The starting design was a 75-residue minibinder that laid two helices against a DUF1311 domain-containing protein from Comamonadaceae.

Target sequence: MTSFAACASAASPPASISPYALREECSAFSQAGMHDCLAKKAASSQKELRQAEERATDTLSKWDEDGKYVSQSKSRLATSIKDFSKYRDTQCDFQASLSGGGAGNSREIGRLACVSELNYVRARQLLEAVNDLPLK

Starting design: SPTRTALAIVRFEIKIADKKIEKVDAELEEAEASGNEEATKAASKRLEELNEQWKALNKALIALEPEAEEERRRQ

On the binder's first helix, Asp18 hydrogen-bonded to the target's Gln31, Gly104 and Ser106. On the second, Trp54 rested among the target's Ser30, Gln31, Met34 and Ile109, and Glu65 formed a salt bridge with its Arg23. All structures here were predicted, and every outcome came from scoring their interfaces rather than from measurement.

The first variant combined A43L, N51S and P66A. Ala43 had no steady contact, Asn51 touched the target's Ser30 and hydrogen-bonded to its Gln31 backbone, and Pro66 lay against its Tyr20. The swaps were predicted to destabilize the complex severely. No reliable pose emerged. Serine may be too short to reach that backbone, though the other swaps could share the blame.

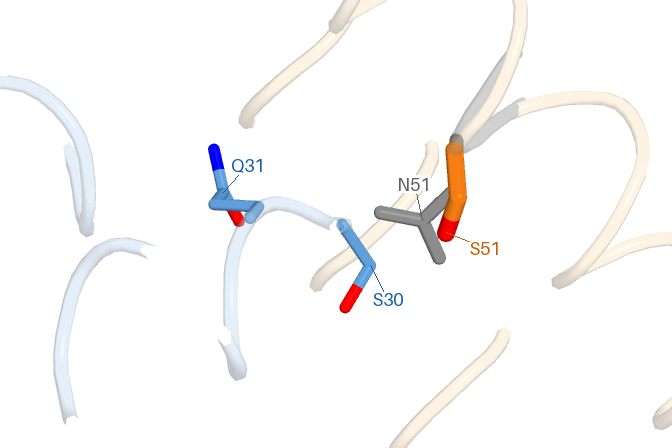
N51S overlaid on the earlier pose near the target's Ser30 and Gln31, with the old side chain gray, the new one orange and target residues blue. These views use one predicted model apiece and draw its polar contacts as dashes; a bond that most other predictions lack is treated as absent in the text.

W54V and K55F altered the tryptophan, which also hydrogen-bonded to the target's Ser106, and a lysine resting on its Phe29. By the model, this variant was far less likely to bind, and its placement was uncertain. Valine offers little of an indole's broad surface and cannot replace its hydrogen bond, although K55F may also have contributed.

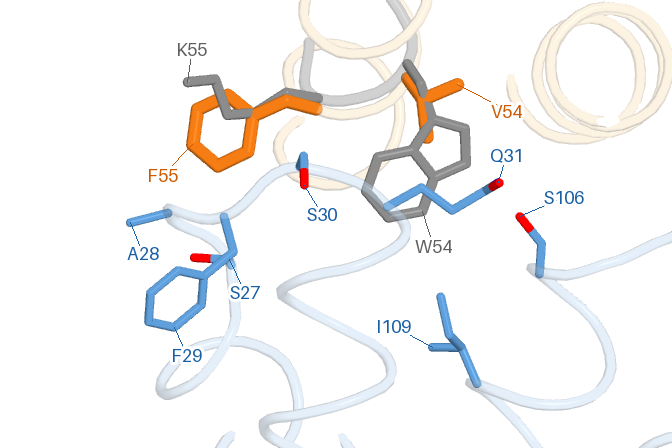
W54V and K55F overlaid on the earlier pose beside the target's Phe29, Ser30, Gln31 and Ser106.

Next came I14V, D18F and E69D. Ile14 grazed the target's Ser106 and Glu69 its Tyr20, while Asp18 held its polar network. The set was predicted to impair binding greatly, leaving no dependable pose. D18F was the likeliest cause, since a phenyl ring cannot accept hydrogen bonds as a carboxylate does.

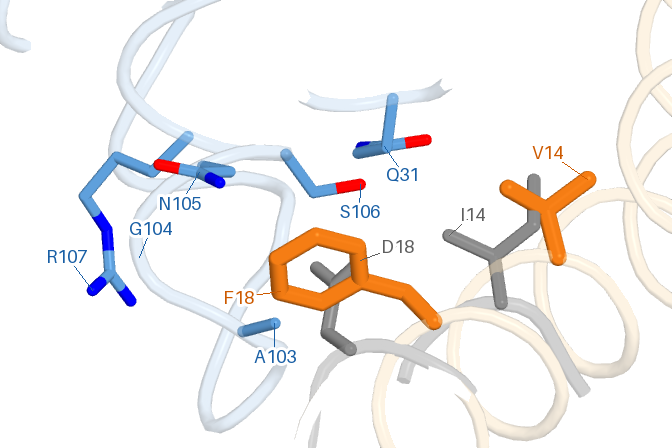
D18F and I14V near the target's Gln31, Gly104 and Ser106.

D25E lengthened a residue with no steady contact, and P66E replaced the proline against the target's Tyr20. The pair was predicted to stabilize the complex greatly and became the best design so far. Glu25 brushed the target's Asn105, Glu66 kept the Tyr20 contact, and the binder's Ile62 now reached that ring too. Removing proline may have let the helix settle against the tyrosine, but neither swap was tested alone.

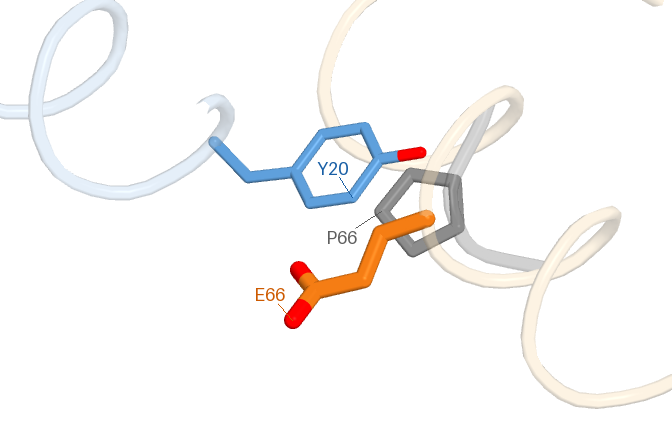
P66E beside the target's Tyr20.

On this new background, W54F shrank the central aromatic residue, while E66A and E69A trimmed side chains lying against the target's Tyr20, to which Glu69 now also hydrogen-bonded. The variant was far inferior by the score, and the model could not place it with confidence. Surface had been removed from separate patches at once, so either loss might have been responsible.

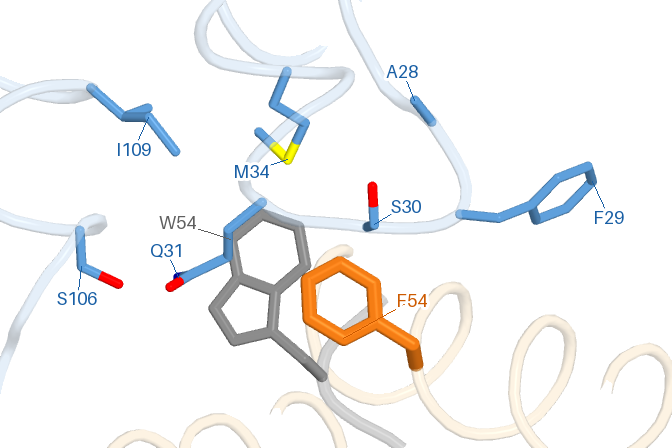
W54F among the target's Ser30, Gln31, Met34 and Ile109.

I14L reshaped the residue grazing the target's Ser106, and E66D shortened the glutamate on its Tyr20. Together they were predicted to impair binding sharply. Leu14 made no steady contact, and Asp66 still touched the tyrosine. Elsewhere, the binder's Glu69 lost its hydrogen bond to Tyr20, and Asp18 stopped packing against the target's Gly104. Aspartate favors helices less than glutamate does, which may have mattered, but these modest contact changes hardly explained so large a drop.

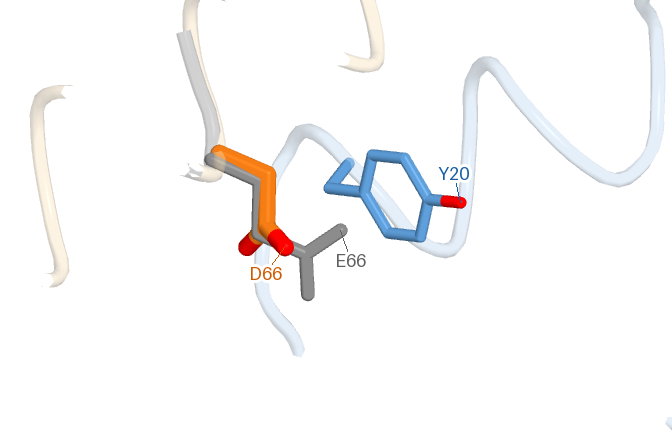
E66D beside the target's Tyr20.

K19N and K55R changed lysines that lay against the target's Gly102 and Ala28, respectively. The model judged this variant less likely to bind. Arg55 stayed on Ala28, but Asn19 only skimmed Gly102, and the binder's Glu69 and Asp18 lost the same contacts as in the preceding variant. Asparagine may have lacked the reach to cover the glycine-rich loop.

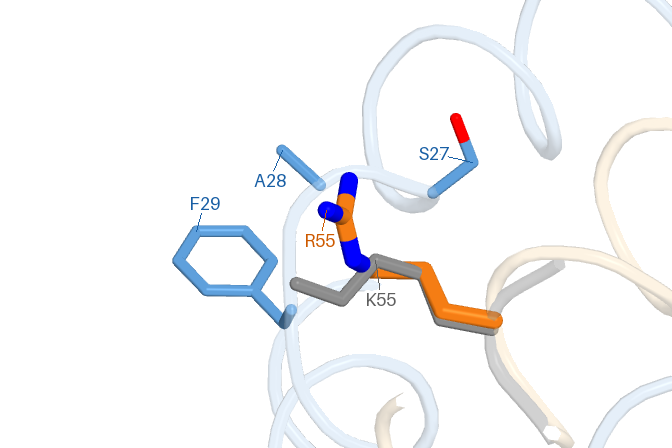
K55R near the target's Ser27, Ala28 and Phe29.

A56P and E67Q changed positions without steady contacts, while E69D shortened the glutamate bonded to the target's Tyr20. This combination was predicted to improve binding and was carried forward as the best design so far. Asp69 kept both the packing and the hydrogen bond, and Pro56 and Gln67 stayed clear of the target. The binder's Lys55 returned to the target's Phe29 and Lys59 bonded to its Ser27, while Lys15 and Asp18 gave up backbone hydrogen bonds to its Gly101 and Gly104. Proline can bend a helix and perhaps shifted this one toward the Ser27 loop, though its effect was not isolated.

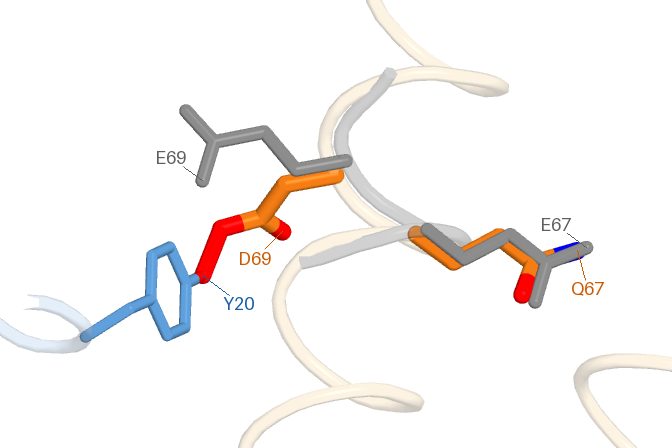
E69D and E67Q, with the target's Tyr20.

K15F, E25G and W54Y followed. Lys15 lightly touched the target's Ser99 and Gly102, Glu25 skimmed its Ala32 and Asn105, and Trp54 covered its Ser30, Gln31 and Met34. A large destabilization of the complex was predicted, with no trustworthy pose. Tyrosine may fit the tryptophan's site poorly, and glycine could have loosened the first helix.

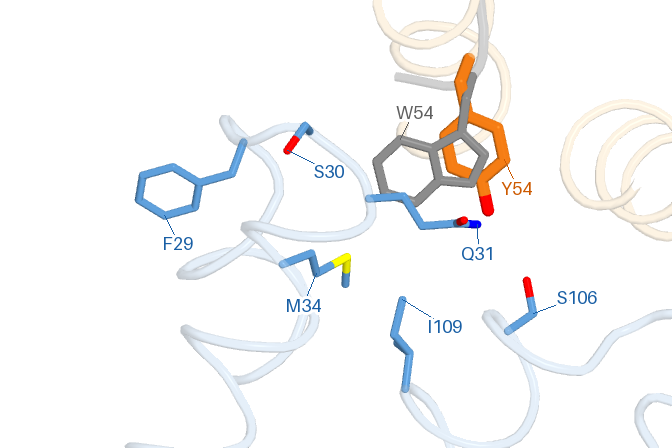
W54Y overlaid on the earlier pose near the target's Ser30, Gln31 and Met34.

I14T made the light contact with the target's Ser106 more polar, and N51Y replaced the amide bonded to its Gln31 backbone. By the score the result was far inferior, and no binding arrangement was convincing. A bulky ring probably could not reproduce asparagine's close fit. Both smaller and larger residues at position 51 had now fared badly, though always alongside other swaps.

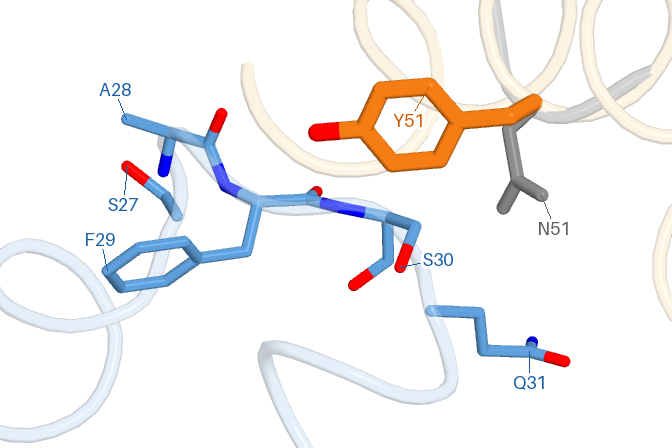
N51Y overlaid on the earlier pose near the target's Ser30 and Gln31.

W54R, K55L and I62N altered the tryptophan, the lysine on the target's Phe29, and an isoleucine against its Tyr20 and Arg23. The variant was about as likely to bind, by the model, and was not adopted. It sat in a different pose, however. Arg54 met the target's Lys82, Leu55 lay on its Lys74, Leu77 and Ala78, and Asn62 touched its Arg50 and hydrogen-bonded to its Glu53 and Glu54. The tie therefore gave no evidence that the original site tolerated these swaps.

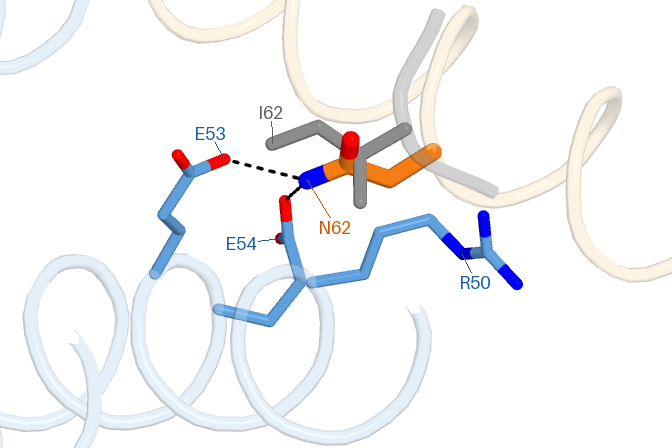
I62N near the target's Arg50, Glu53 and Glu54, with the old binder overlaid on the new pose.

K15L replaced the lysine skimming the target's Ser99 and Gly102, and W54I put a branched aliphatic group where the indole met its Met34. Binding was predicted to be greatly impaired. The pose shifted, with Ile54 on the target's Phe29 and Leu15 lacking any steady partner. The binder's Asp18 traded its bonds to Gln31 and Ser106 for contacts with the target's Ser30 and Gln31 backbone, and Ile14 displaced Ile21 on Gln31. This suggested that the indole's shape helped hold the binder in register, in a way hydrophobicity alone could not.

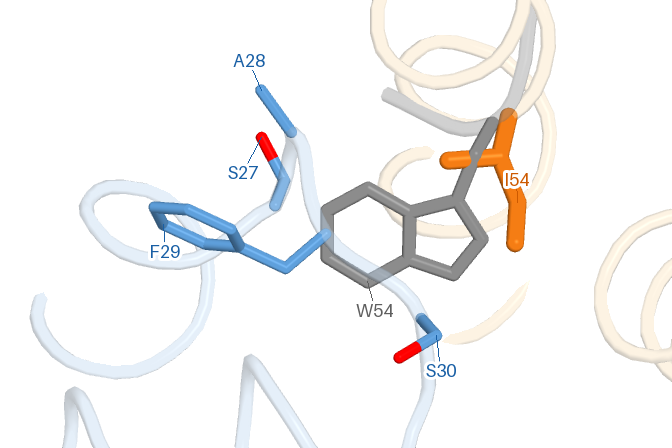
W54I near the target's Phe29 and Ser30, with the old binder overlaid on the new pose.

N58V changed the asparagine against the target's Met34, and E65M removed the charge paired with its Arg23. The model rated the variant much less likely to bind and settled on no firm pose. Methionine cannot form a salt bridge, and β-branched valine may also have sat poorly in the helix.

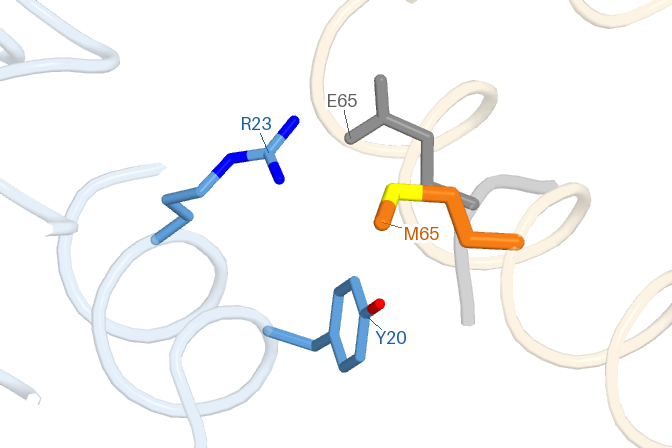
E65M overlaid on the earlier pose beside the target's Tyr20 and Arg23.

K15R, I21E and E65L altered, respectively, the light contact with the target's Ser99 and Gly102, the packing against its Gln31, and the salt bridge to its Arg23. They were predicted to destabilize the complex heavily, and the pose was again unresolved. Besides removing the ion pair, the swaps placed a new carboxylate near the binder's own Asp18, where repulsion was plausible.

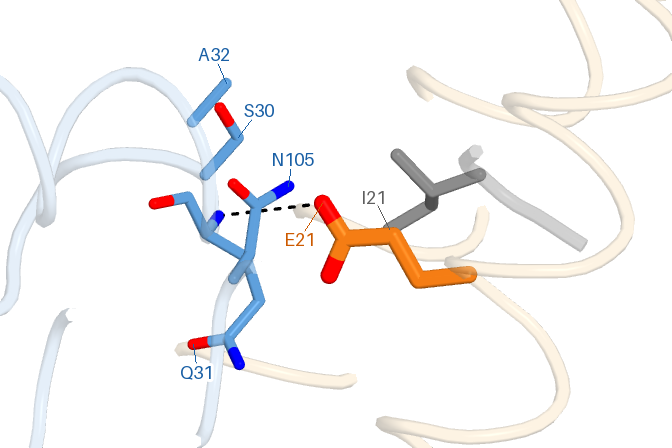
I21E near the target's Ser30, Gln31, Ala32 and Asn105.

D18Q, L61R and E66M changed the aspartate bonded to the target's Gln31 and Ser106, a leucine brushing its Arg23, and the glutamate on its Tyr20. The variant proved far inferior by the score and could not be positioned reliably. Glutamine can hydrogen-bond but is longer and uncharged, and Arg61 may have repelled the target's arginine.

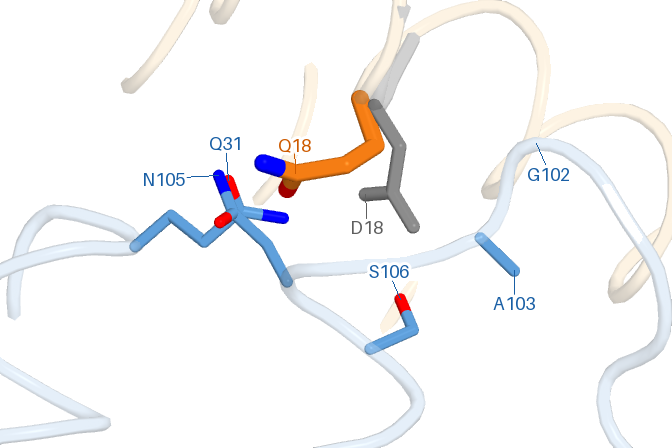
D18Q overlaid on the earlier pose near the target's Gln31 and Ser106.

K15R, at the edge of the target's Ser99 and Gly102, was then paired with D69N, which neutralized the aspartate bonded to its Tyr20. Predicted binding was essentially unchanged, and the best design so far stayed in place. Arg15 made the same light contacts, while Asn69 kept the packing without the hydrogen bond. That bond thus seemed dispensable, and the earlier loss involving K15R more likely came from I21E or E65L.

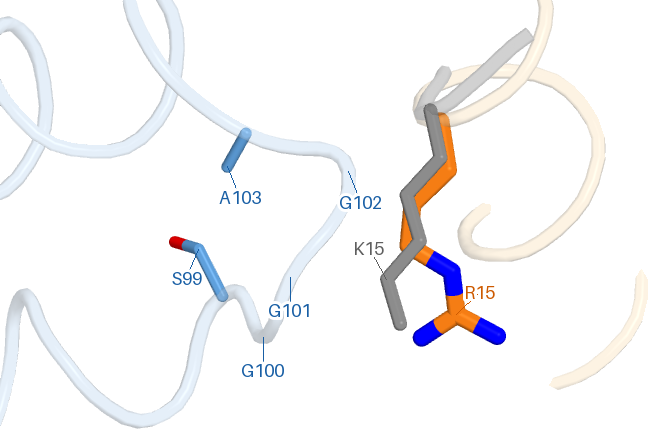
K15R near the target's Ser99 and Gly102.

The best design overall carried D25E, A56P, P66E, E67Q and E69D. It had a confidently modelled interface and was far more likely to bind than the starting design, by the model.

Final design: SPTRTALAIVRFEIKIADKKIEKVEAELEEAEASGNEEATKAASKRLEELNEQWKPLNKALIALEEQADEERRRQ

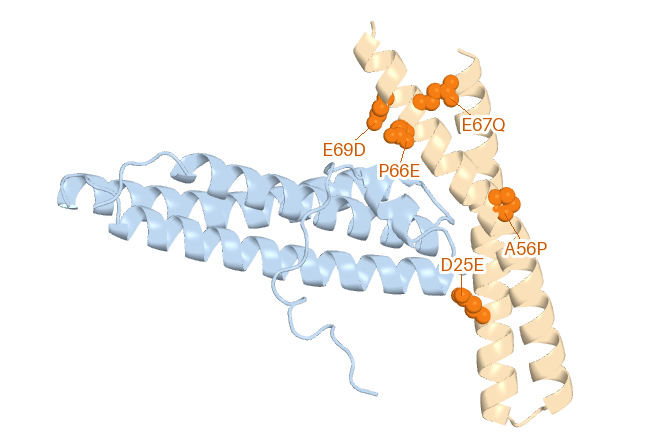
The final complex, with the target pale blue, the binder pale orange and side chains that differ from the start as orange spheres.

For this site, the predictions favored a broad tryptophan at binder position 54 over the target's Ser30, Gln31 and Met34. Around it they favored short polar side chains, with Asp18 bonding to the target's Gln31 and Ser106 and Asn51 to its Gln31 backbone. The binder's Ile21 and Asn58 added packing on Gln31 and Met34, while the long side chains of Lys19, Glu22, Lys55 and Lys59 reached the target's Gly102, Asn105, Phe29 and Ser27, respectively. Farther along, the favored arrangement had acidic Glu65 opposite the target's Arg23, with Ile62, Glu66 and an aspartate or asparagine at 69 against its Tyr20.

The predictions argued against shrinking Trp54, changing the size of Asp18 or Asn51, shortening Glu66, or making position 65 hydrophobic. Because every variant combined several swaps, these preferences remain inferences about individual residues.